# Editing a minibinder against a trafficking protein particle complex subunit

Target, a trafficking protein particle complex subunit from Nosematidae: MISYFFILNSSGSMIFSYQKSPKFDTNSLLVLCSSLHSLKYLISEISKPTHKDKFYFESQTISMYTTLTGISFIFVGNENTNQIFKKIYGDFCNFVMLDPFYILGMPINCEKFRPEQYF

Starting binder, 90 residues: SEPEAEMKEELEELYEVMQNYRITKEEMMAIHGAMKRYQAAVDAFKAAGGGEDSEEAREEVEKRREEFLAEIKKVRKNIEERKAAEAANN

In silico complex, binder last:
Amino acid sequence: MISYFFILNSSGSMIFSYQKSPKFDTNSLLVLCSSLHSLKYLISEISKPTHKDKFYFESQTISMYTTLTGISFIFVGNENTNQIFKKIYGDFCNFVMLDPFYILGMPINCEKFRPEQYF
Amino acid sequence: SEPEAEMKEELEELYEVMQNYRITKEEMMAIHGAMKRYQAAVDAFKAAGGGEDSEEAREEVEKRREEFLAEIKKVRKNIEERKAAEAANN
Repeated sequence: MISYFFILNSSGSMIFSYQKSPKFDTNSLLVLCSSLHSLKYLISEISKPTHKDKFYFESQTISMYTTLTGISFIFVGNENTNQIFKKIYGDFCNFVMLDPFYILGMPINCEKFRPEQYF
Repeated sequence: SEPEAEMKEELEELYEVMQNYRITKEEMMAIHGAMKRYQAAVDAFKAAGGGEDSEEAREEVEKRREEFLAEIKKVRKNIEERKAAEAANN
């Protein structure tokens, strides 16, 4: 259902990743996601607190949710990700953002944050 | 400036097209490379002071912007041709 899941910080750096199977095209996906992040920065497209964009790359569908703080949640392989994203974003806020020792934009190192449980 | 506005408009159109039609790995890599070279030139211009005394760095930004714009237009043209070819086969 979900083949890959990434979170990018506002600078486009990956702060979380999950790969359901050890499939080999991770470098191409990272380049794509970094490119999408950079494109959004250059066009300054922010219209909602969380904004969903859907892209078609080769034979895959990519869903990208971008927050007003510039954090991007990227799902590969499942077009209907809205409910999964809501759960993951809730966990991100509750376990990562509310952690007083977490610095926004740093890699996520939180055992309670396990977005793969919803895949 | 007017050149930056043209680039932004072309980027917005590419971004919308990518949401409606597939993009290939080769097309994505070409856009990524041109964009990174442009961003690097902008960063170098800012590091050099960002003014008229930085003429060589400013010229590099303009060069990379035109290269990036050309790549955007090329990829958009490729997507339109692919879309037309697929429509003709249906």

The target site combined a helical surface, including Val31, Leu32, Leu39 and Ile43, with a strand running through Asp53, Phe55, Tyr56 and Phe57. The binder met it mainly with its first two helices and their connecting loop. All structures and binding changes here were computed, not measured.

## Trial 1: I23F

The binder's loop residue Ile23 packed on target Phe57 and formed backbone hydrogen bonds with Tyr56 and Glu58. The predicted effect of I23F was strongly favorable for binding, and it became the current lead.

Phe23 kept those contacts and also reached target Leu32, Phe55 and Tyr56. The larger ring probably filled hydrophobic space between the target's helix and strand.

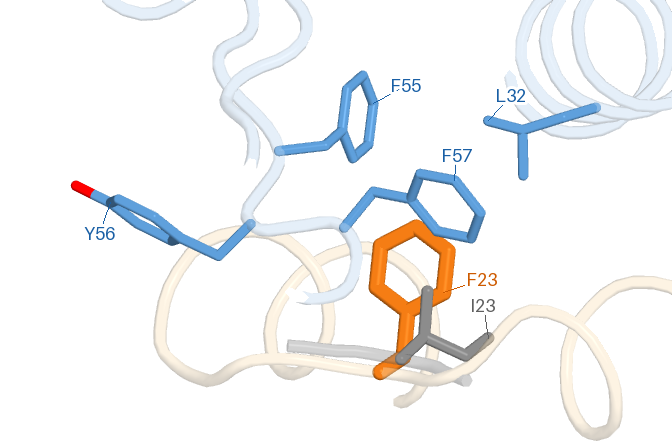
I23F beside target Leu32, Phe55, Tyr56 and Phe57, with the old side chain gray, the new one orange and target residues blue. Here and below, any dashes link polar atoms that lie close in one sampled model; the text goes by what most predictions agree on, which may be fewer bonds.

## Trial 2: K25I

Lys25, in the binder's second helix, made a salt bridge with target Asp25, hydrogen-bonded to Ser28 and packed on Phe57. K25I made the binder superior to the current lead in predicted binding, and was carried forward.

Ile25 packed on target Ser28, Leu32 and Phe57, retaining a backbone hydrogen bond to Glu58. Covering this largely nonpolar patch was apparently worth more than the lost polar contacts.

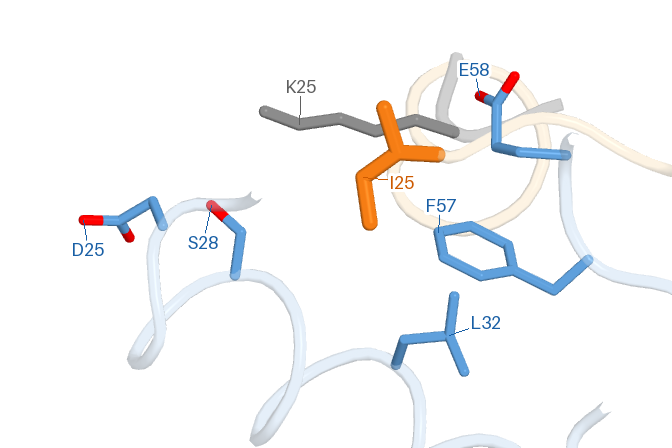
K25I with target Asp25, Ser28, Leu32, Phe57 and Glu58.

## Trial 3: M29V

Binder Met29, one helical turn along, rested on target Ser28 and Val31. For the M29V variant, the modelled interface bound far worse, so the current lead stayed.

Val29 made no lasting target contact, and the backbone hydrogen bond from binder Met18 to target Tyr56 disappeared. In this background, valine may have been too short to support the interface's edge.

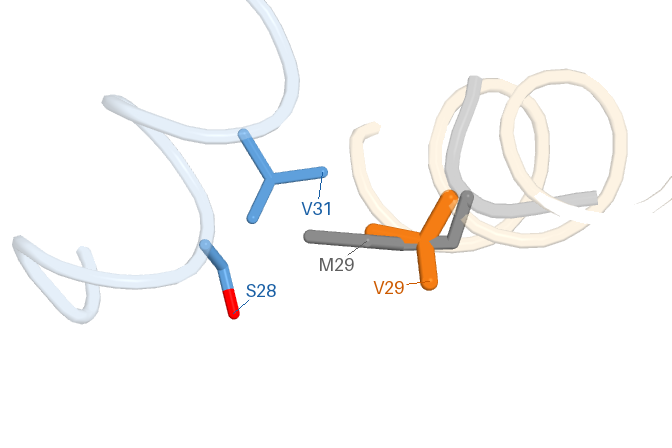
M29V with target Ser28 and Val31.

## Trial 4: M35W

Consider M35W, in the binder's second helix, where Met35 lay against target Ser35, Ser38, Leu39 and Leu42. Relative to the current lead, predicted affinity was lowered, and the edit was dropped.

Of those partners, Trp35 kept only Leu42. A rigid, bulky ring probably could not follow the helical surface as flexible methionine had.

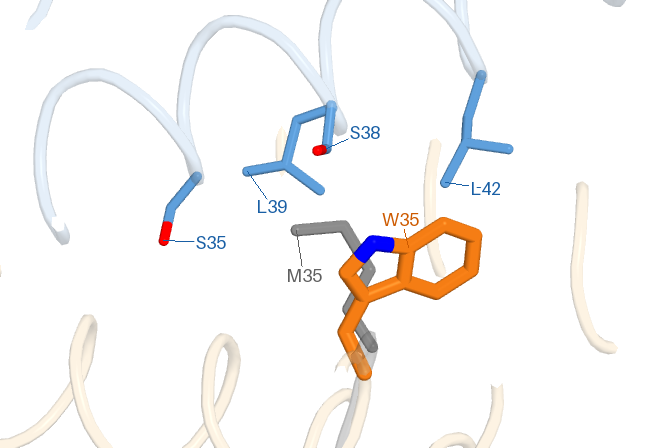
M35W with target Ser35, Ser38, Leu39 and Leu42.

## Trial 5: M29N

M29N put a short polar side chain where binder Met29 touched target Ser28 and Val31. It pushed computed binding downward and was not kept.

Like valine, asparagine found no stable partner on the target, again suggesting that reach mattered in this version of the binder.

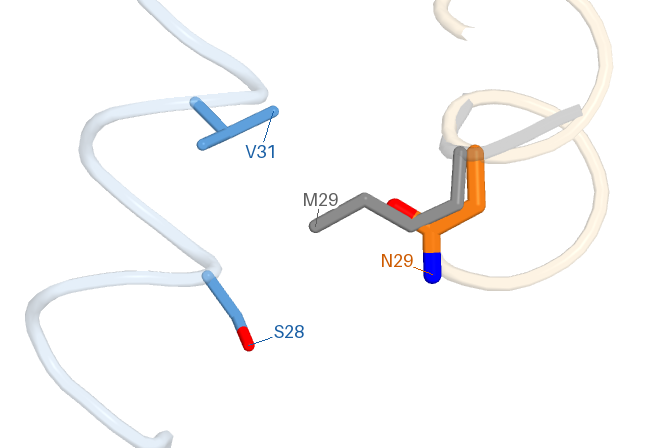
M29N with target Ser28 and Val31.

## Trial 6: Y15R

Tyr15, in the binder's first helix, packed on target Leu39, Lys40, Ile43, Asp53 and Phe55, and hydrogen-bonded to Asp53. The predicted effect of Y15R was strongly unfavorable, leaving the current lead in place.

The variant could not be placed reliably on the target, so its contacts were unknown. Removing a ring that spanned helix and strand plausibly cost the binder an anchor.

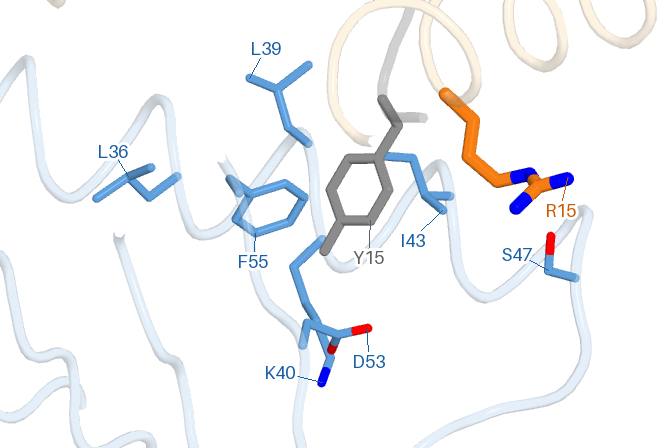
Y15R with target residues including Leu39, Lys40, Ile43, Asp53 and Phe55.

## Trial 7: M18R

Binder Met18, also in the first helix, packed on target Phe55 and shared a backbone hydrogen bond with Tyr56. In terms of predicted binding, M18R made the binder far inferior to the current lead and was discarded.

Again, no dependable bound arrangement emerged. Burying a charge beside the target's phenylalanine may have been too costly.

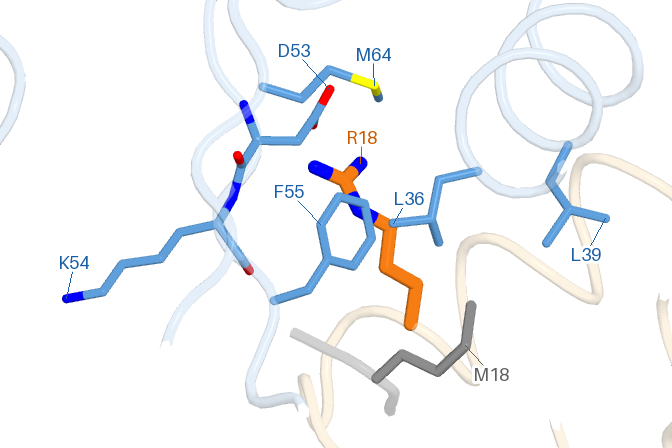
M18R, overlaid on the earlier design's pose, with target residues including Leu36, Leu39 and Phe55.

## Trial 8: F23I and Q39L

Binder Phe23 lay against target Phe55, Tyr56 and Phe57, while Gln39, in the second helix, only grazed target Ser38. With F23I and Q39L together, the modelled interface bound far worse, and neither was kept.

Leu39 gained packing on target Leu42, but Ile23 retained only Phe57 and lost the backbone hydrogen bonds. Trial 1 suggested that losing the ring contributed, although this pair did not separate the effects.

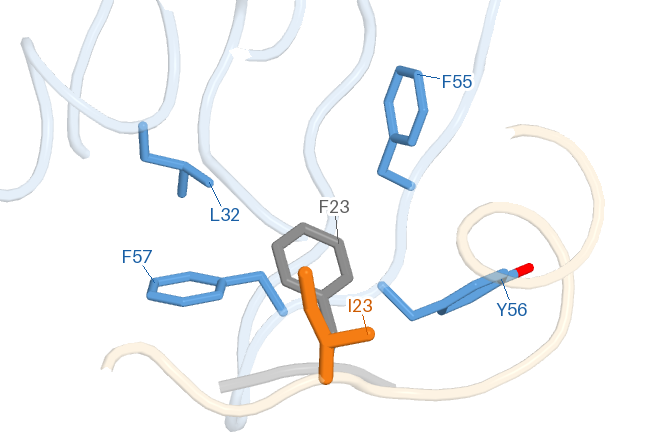
F23I with target Leu32, Phe55, Tyr56 and Phe57.

## Trial 9: F23L

F23L alone replaced the binder's ring against target Phe55, Tyr56 and Phe57 with leucine. Predicted affinity fell far below that of the current lead, so Phe23 stayed.

Leu23 preserved the backbone hydrogen bonds to target Tyr56 and Glu58 but lost the packing. Hydrophobicity alone seemed insufficient without the ring's size and flat shape.

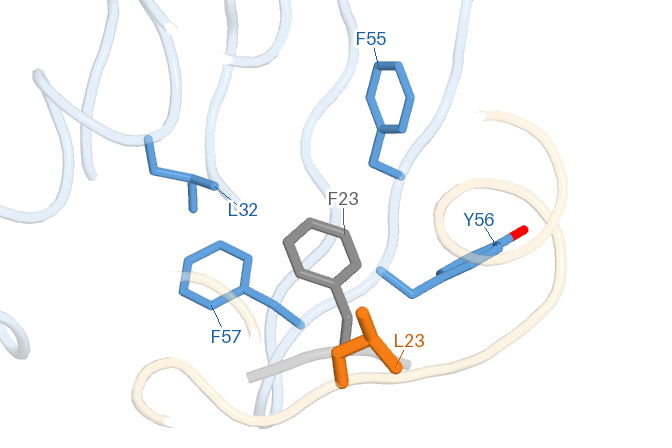
F23L with target Leu32, Phe55, Tyr56 and Phe57.

## Trial 10: Y15R and F23I

Y15R and F23I replaced the binder's Tyr15, near target Leu39 and Asp53, and its Phe23, against the target strand. Together they pushed computed binding sharply downward and were set aside.

The binder's position was again uncertain. As Y15R alone had done the same, the share due to F23I could not be judged.

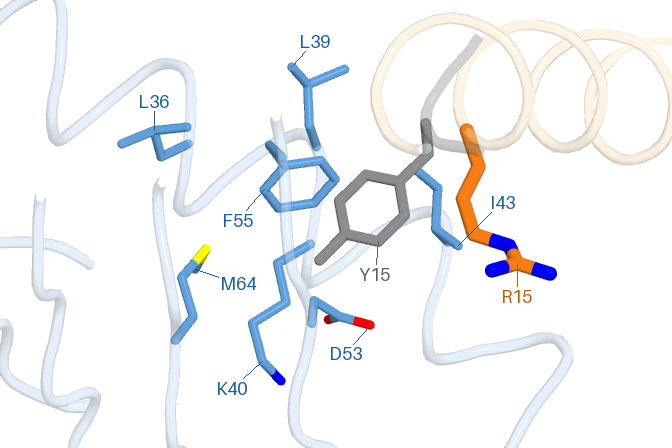
Y15R with target residues including Leu39, Ile43, Asp53 and Phe55.

## Trial 11: E12R and I79G

Glu12, in the binder's first helix, hydrogen-bonded to target Ser47, while Ile79, in its third helix, had no regular target contact. The predicted effect of E12R with I79G was favorable, and both entered the current lead.

Arg12 packed on target Ile43 and Ile46, presumably using its long nonpolar stem, while Gly79 stayed off the interface. Binder Leu14 and Met18 gained contact with target Leu39 and Leu36 respectively, though Met18 lost its backbone bond to Tyr56. Neither edit was tested alone, so neither could claim the gain.

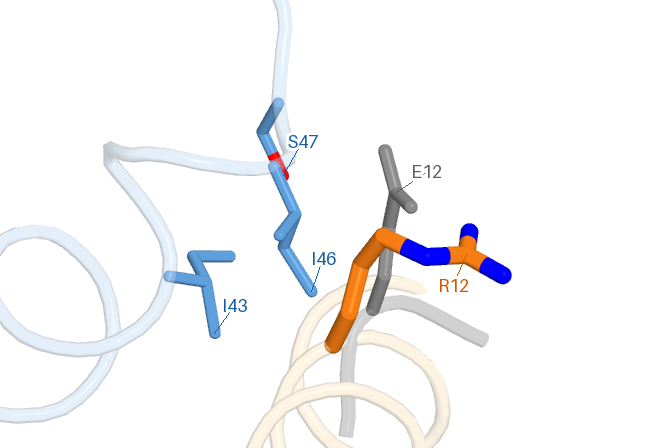
E12R with target Ile43, Ile46 and Ser47.

## Trial 12: M29V and E66Q

By now, binder Met29 only brushed target Ser28 and Val31, and Glu66, in the third helix, lay off the interface. M29V with E66Q left predicted binding about on par with the current lead, which was retained.

Val29 grazed target Ser28, and Gln66 found no partner. Unlike in trial 3, methionine apparently had little contact to lose.

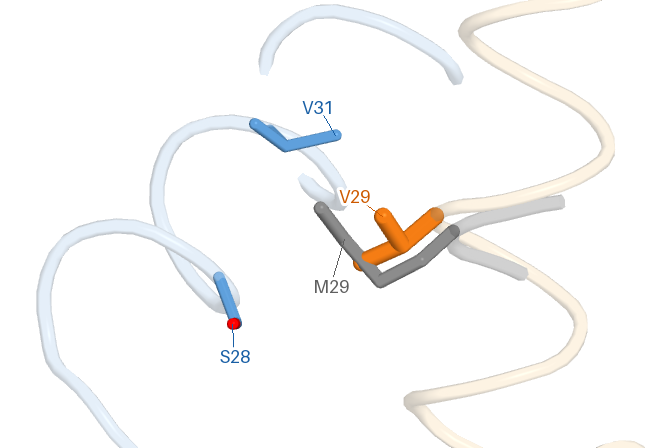
M29V with target Ser28 and Val31.

## Trial 13: R22A

The binder's loop residue Arg22 packed on target Tyr56 and Glu58 and hydrogen-bonded to the Glu58 backbone. For the R22A variant, the modelled interface bound worse, so arginine stayed.

Ala22 still touched Tyr56 but no longer reached Glu58. The long side chain had probably helped fasten the loop to the target.

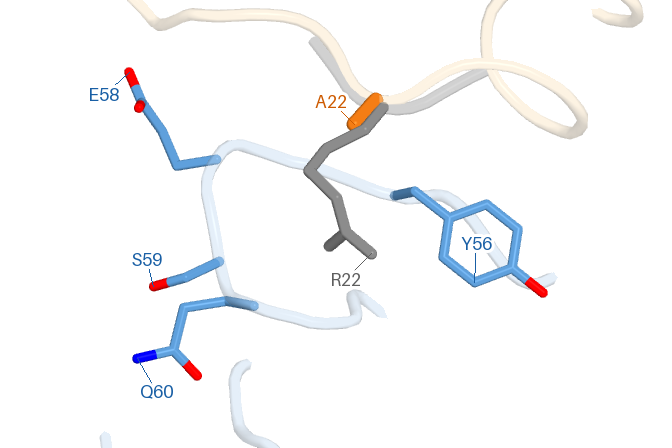
R22A with target Tyr56, Glu58, Ser59 and Gln60.

## Trial 14: Y15R and M29E

Consider Y15R with M29E. Binder Tyr15 now also touched target Met64, while Met29 skimmed Ser28 and Val31. Predicted affinity was greatly lowered, and the pair was dropped.

Arg15 kept target Leu39 and Ile43 and formed a salt bridge with Glu45, but lost Lys40, Asp53, Phe55 and Met64. Glu29 hydrogen-bonded to target Ser28. The new polar contacts seemingly could not replace the ring, though a cost from M29E remained possible.

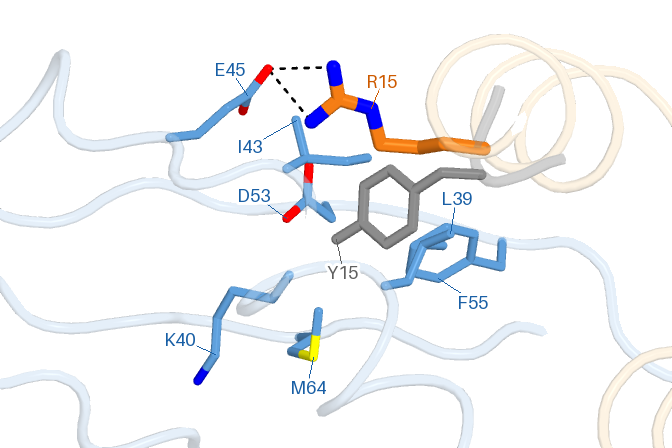
Y15R with target residues including Leu39, Ile43, Glu45, Asp53 and Phe55.

## Trial 15: Y15K

Y15K put lysine where binder Tyr15 bridged the target's helix and strand. It pushed computed binding downward and was not adopted.

Lys15 touched target Leu39 and Ile43 and made salt bridges with Glu45 and Asp53, but lost the packing on Lys40, Phe55 and Met64. As with arginine, charge pairing appeared a poor substitute for aromatic packing.

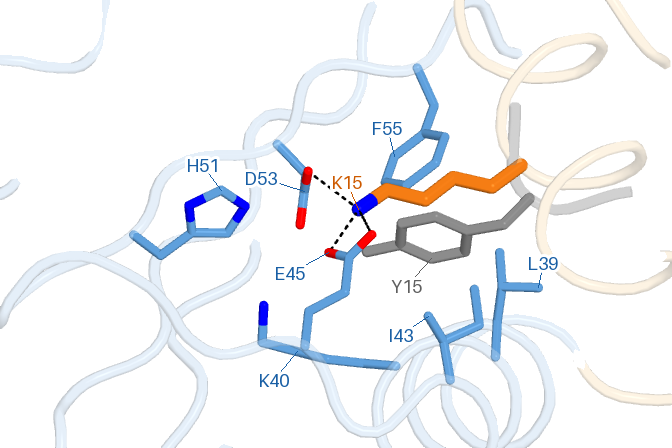
Y15K with target residues including Leu39, Ile43, Glu45, Asp53 and Phe55.

## Trial 16: M29V

M29V was made alone in the current lead, whose Met29 lightly touched target Ser28 and Val31. Its predicted effect was about neutral, and methionine stayed.

Val29 again just brushed Ser28. The contrast with trial 3 suggested that this position mattered less after the trial 11 edits loosened its contact: an edit's effect can depend on its background.

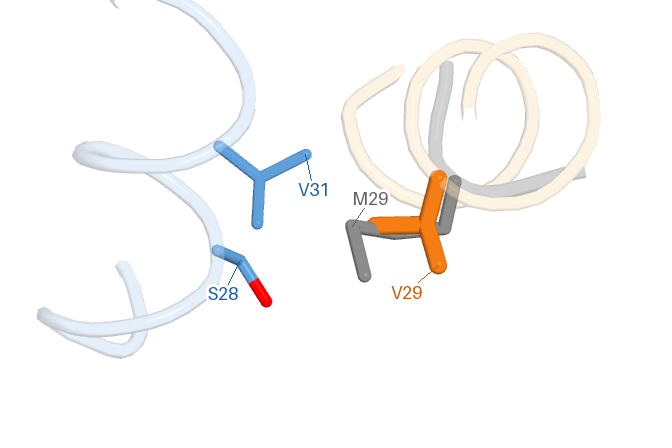
M29V with target Ser28 and Val31.

## Trial 17: K63E

K63E reversed a charge in the binder's third helix, where Lys63 had no persistent target contact. Predicted binding was roughly on par with the current lead, which stood.

Glu63 also stayed clear of the target, which likely explained the indifference.

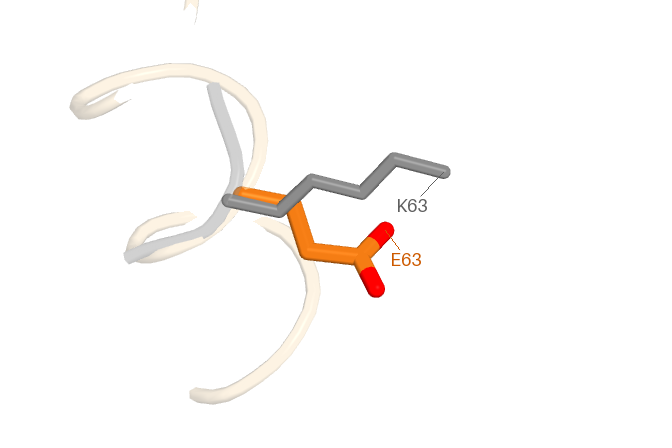
K63E, with no target residue near enough to be drawn.

## What the predictions favored

The best design came from trial 11 and carried E12R, I23F, K25I and I79G. It had a confidently modelled interface and was predicted to bind far better than the start.

Final binder: SEPEAEMKEELRELYEVMQNYRFTIEEMMAIHGAMKRYQAAVDAFKAAGGGEDSEEAREEVEKRREEFLAEIKKVRKNGEERKAAEAANN

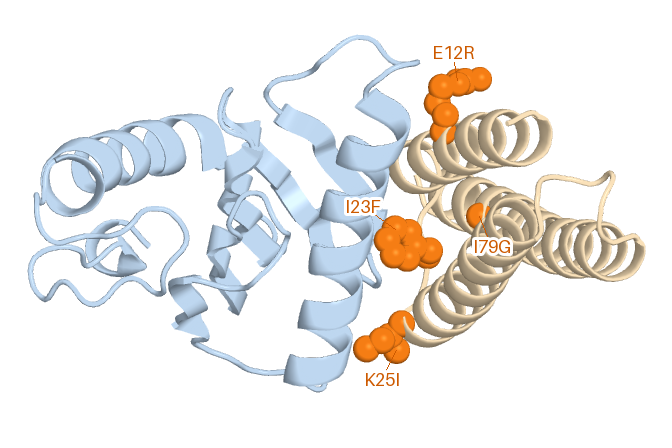
The final complex, with the target pale blue, the binder pale orange and side chains that differ from the start as orange spheres.

The predictions favored aromatic anchors at binder positions 15 and 23: tyrosine spanning target Leu39, Ile43, Asp53 and Phe55, and phenylalanine between Leu32 and the strand, with backbone hydrogen bonds to Tyr56 and Glu58. Around these, they favored nonpolar Ile25 against target Phe57, Met18 against Leu36 and Phe55, flexible Met35 against Leu39, and long Arg22 reaching Glu58. Binder Arg12 over target Ile43 and Ile46 was supported only together with Gly79.

Binder position 29 mattered only in the earlier background, and the edits at 63 and 66 showed little effect. The changes to avoid, by these predictions, were positive charges at 15 or 18, aliphatic replacements at 23, alanine at 22 and tryptophan at 35.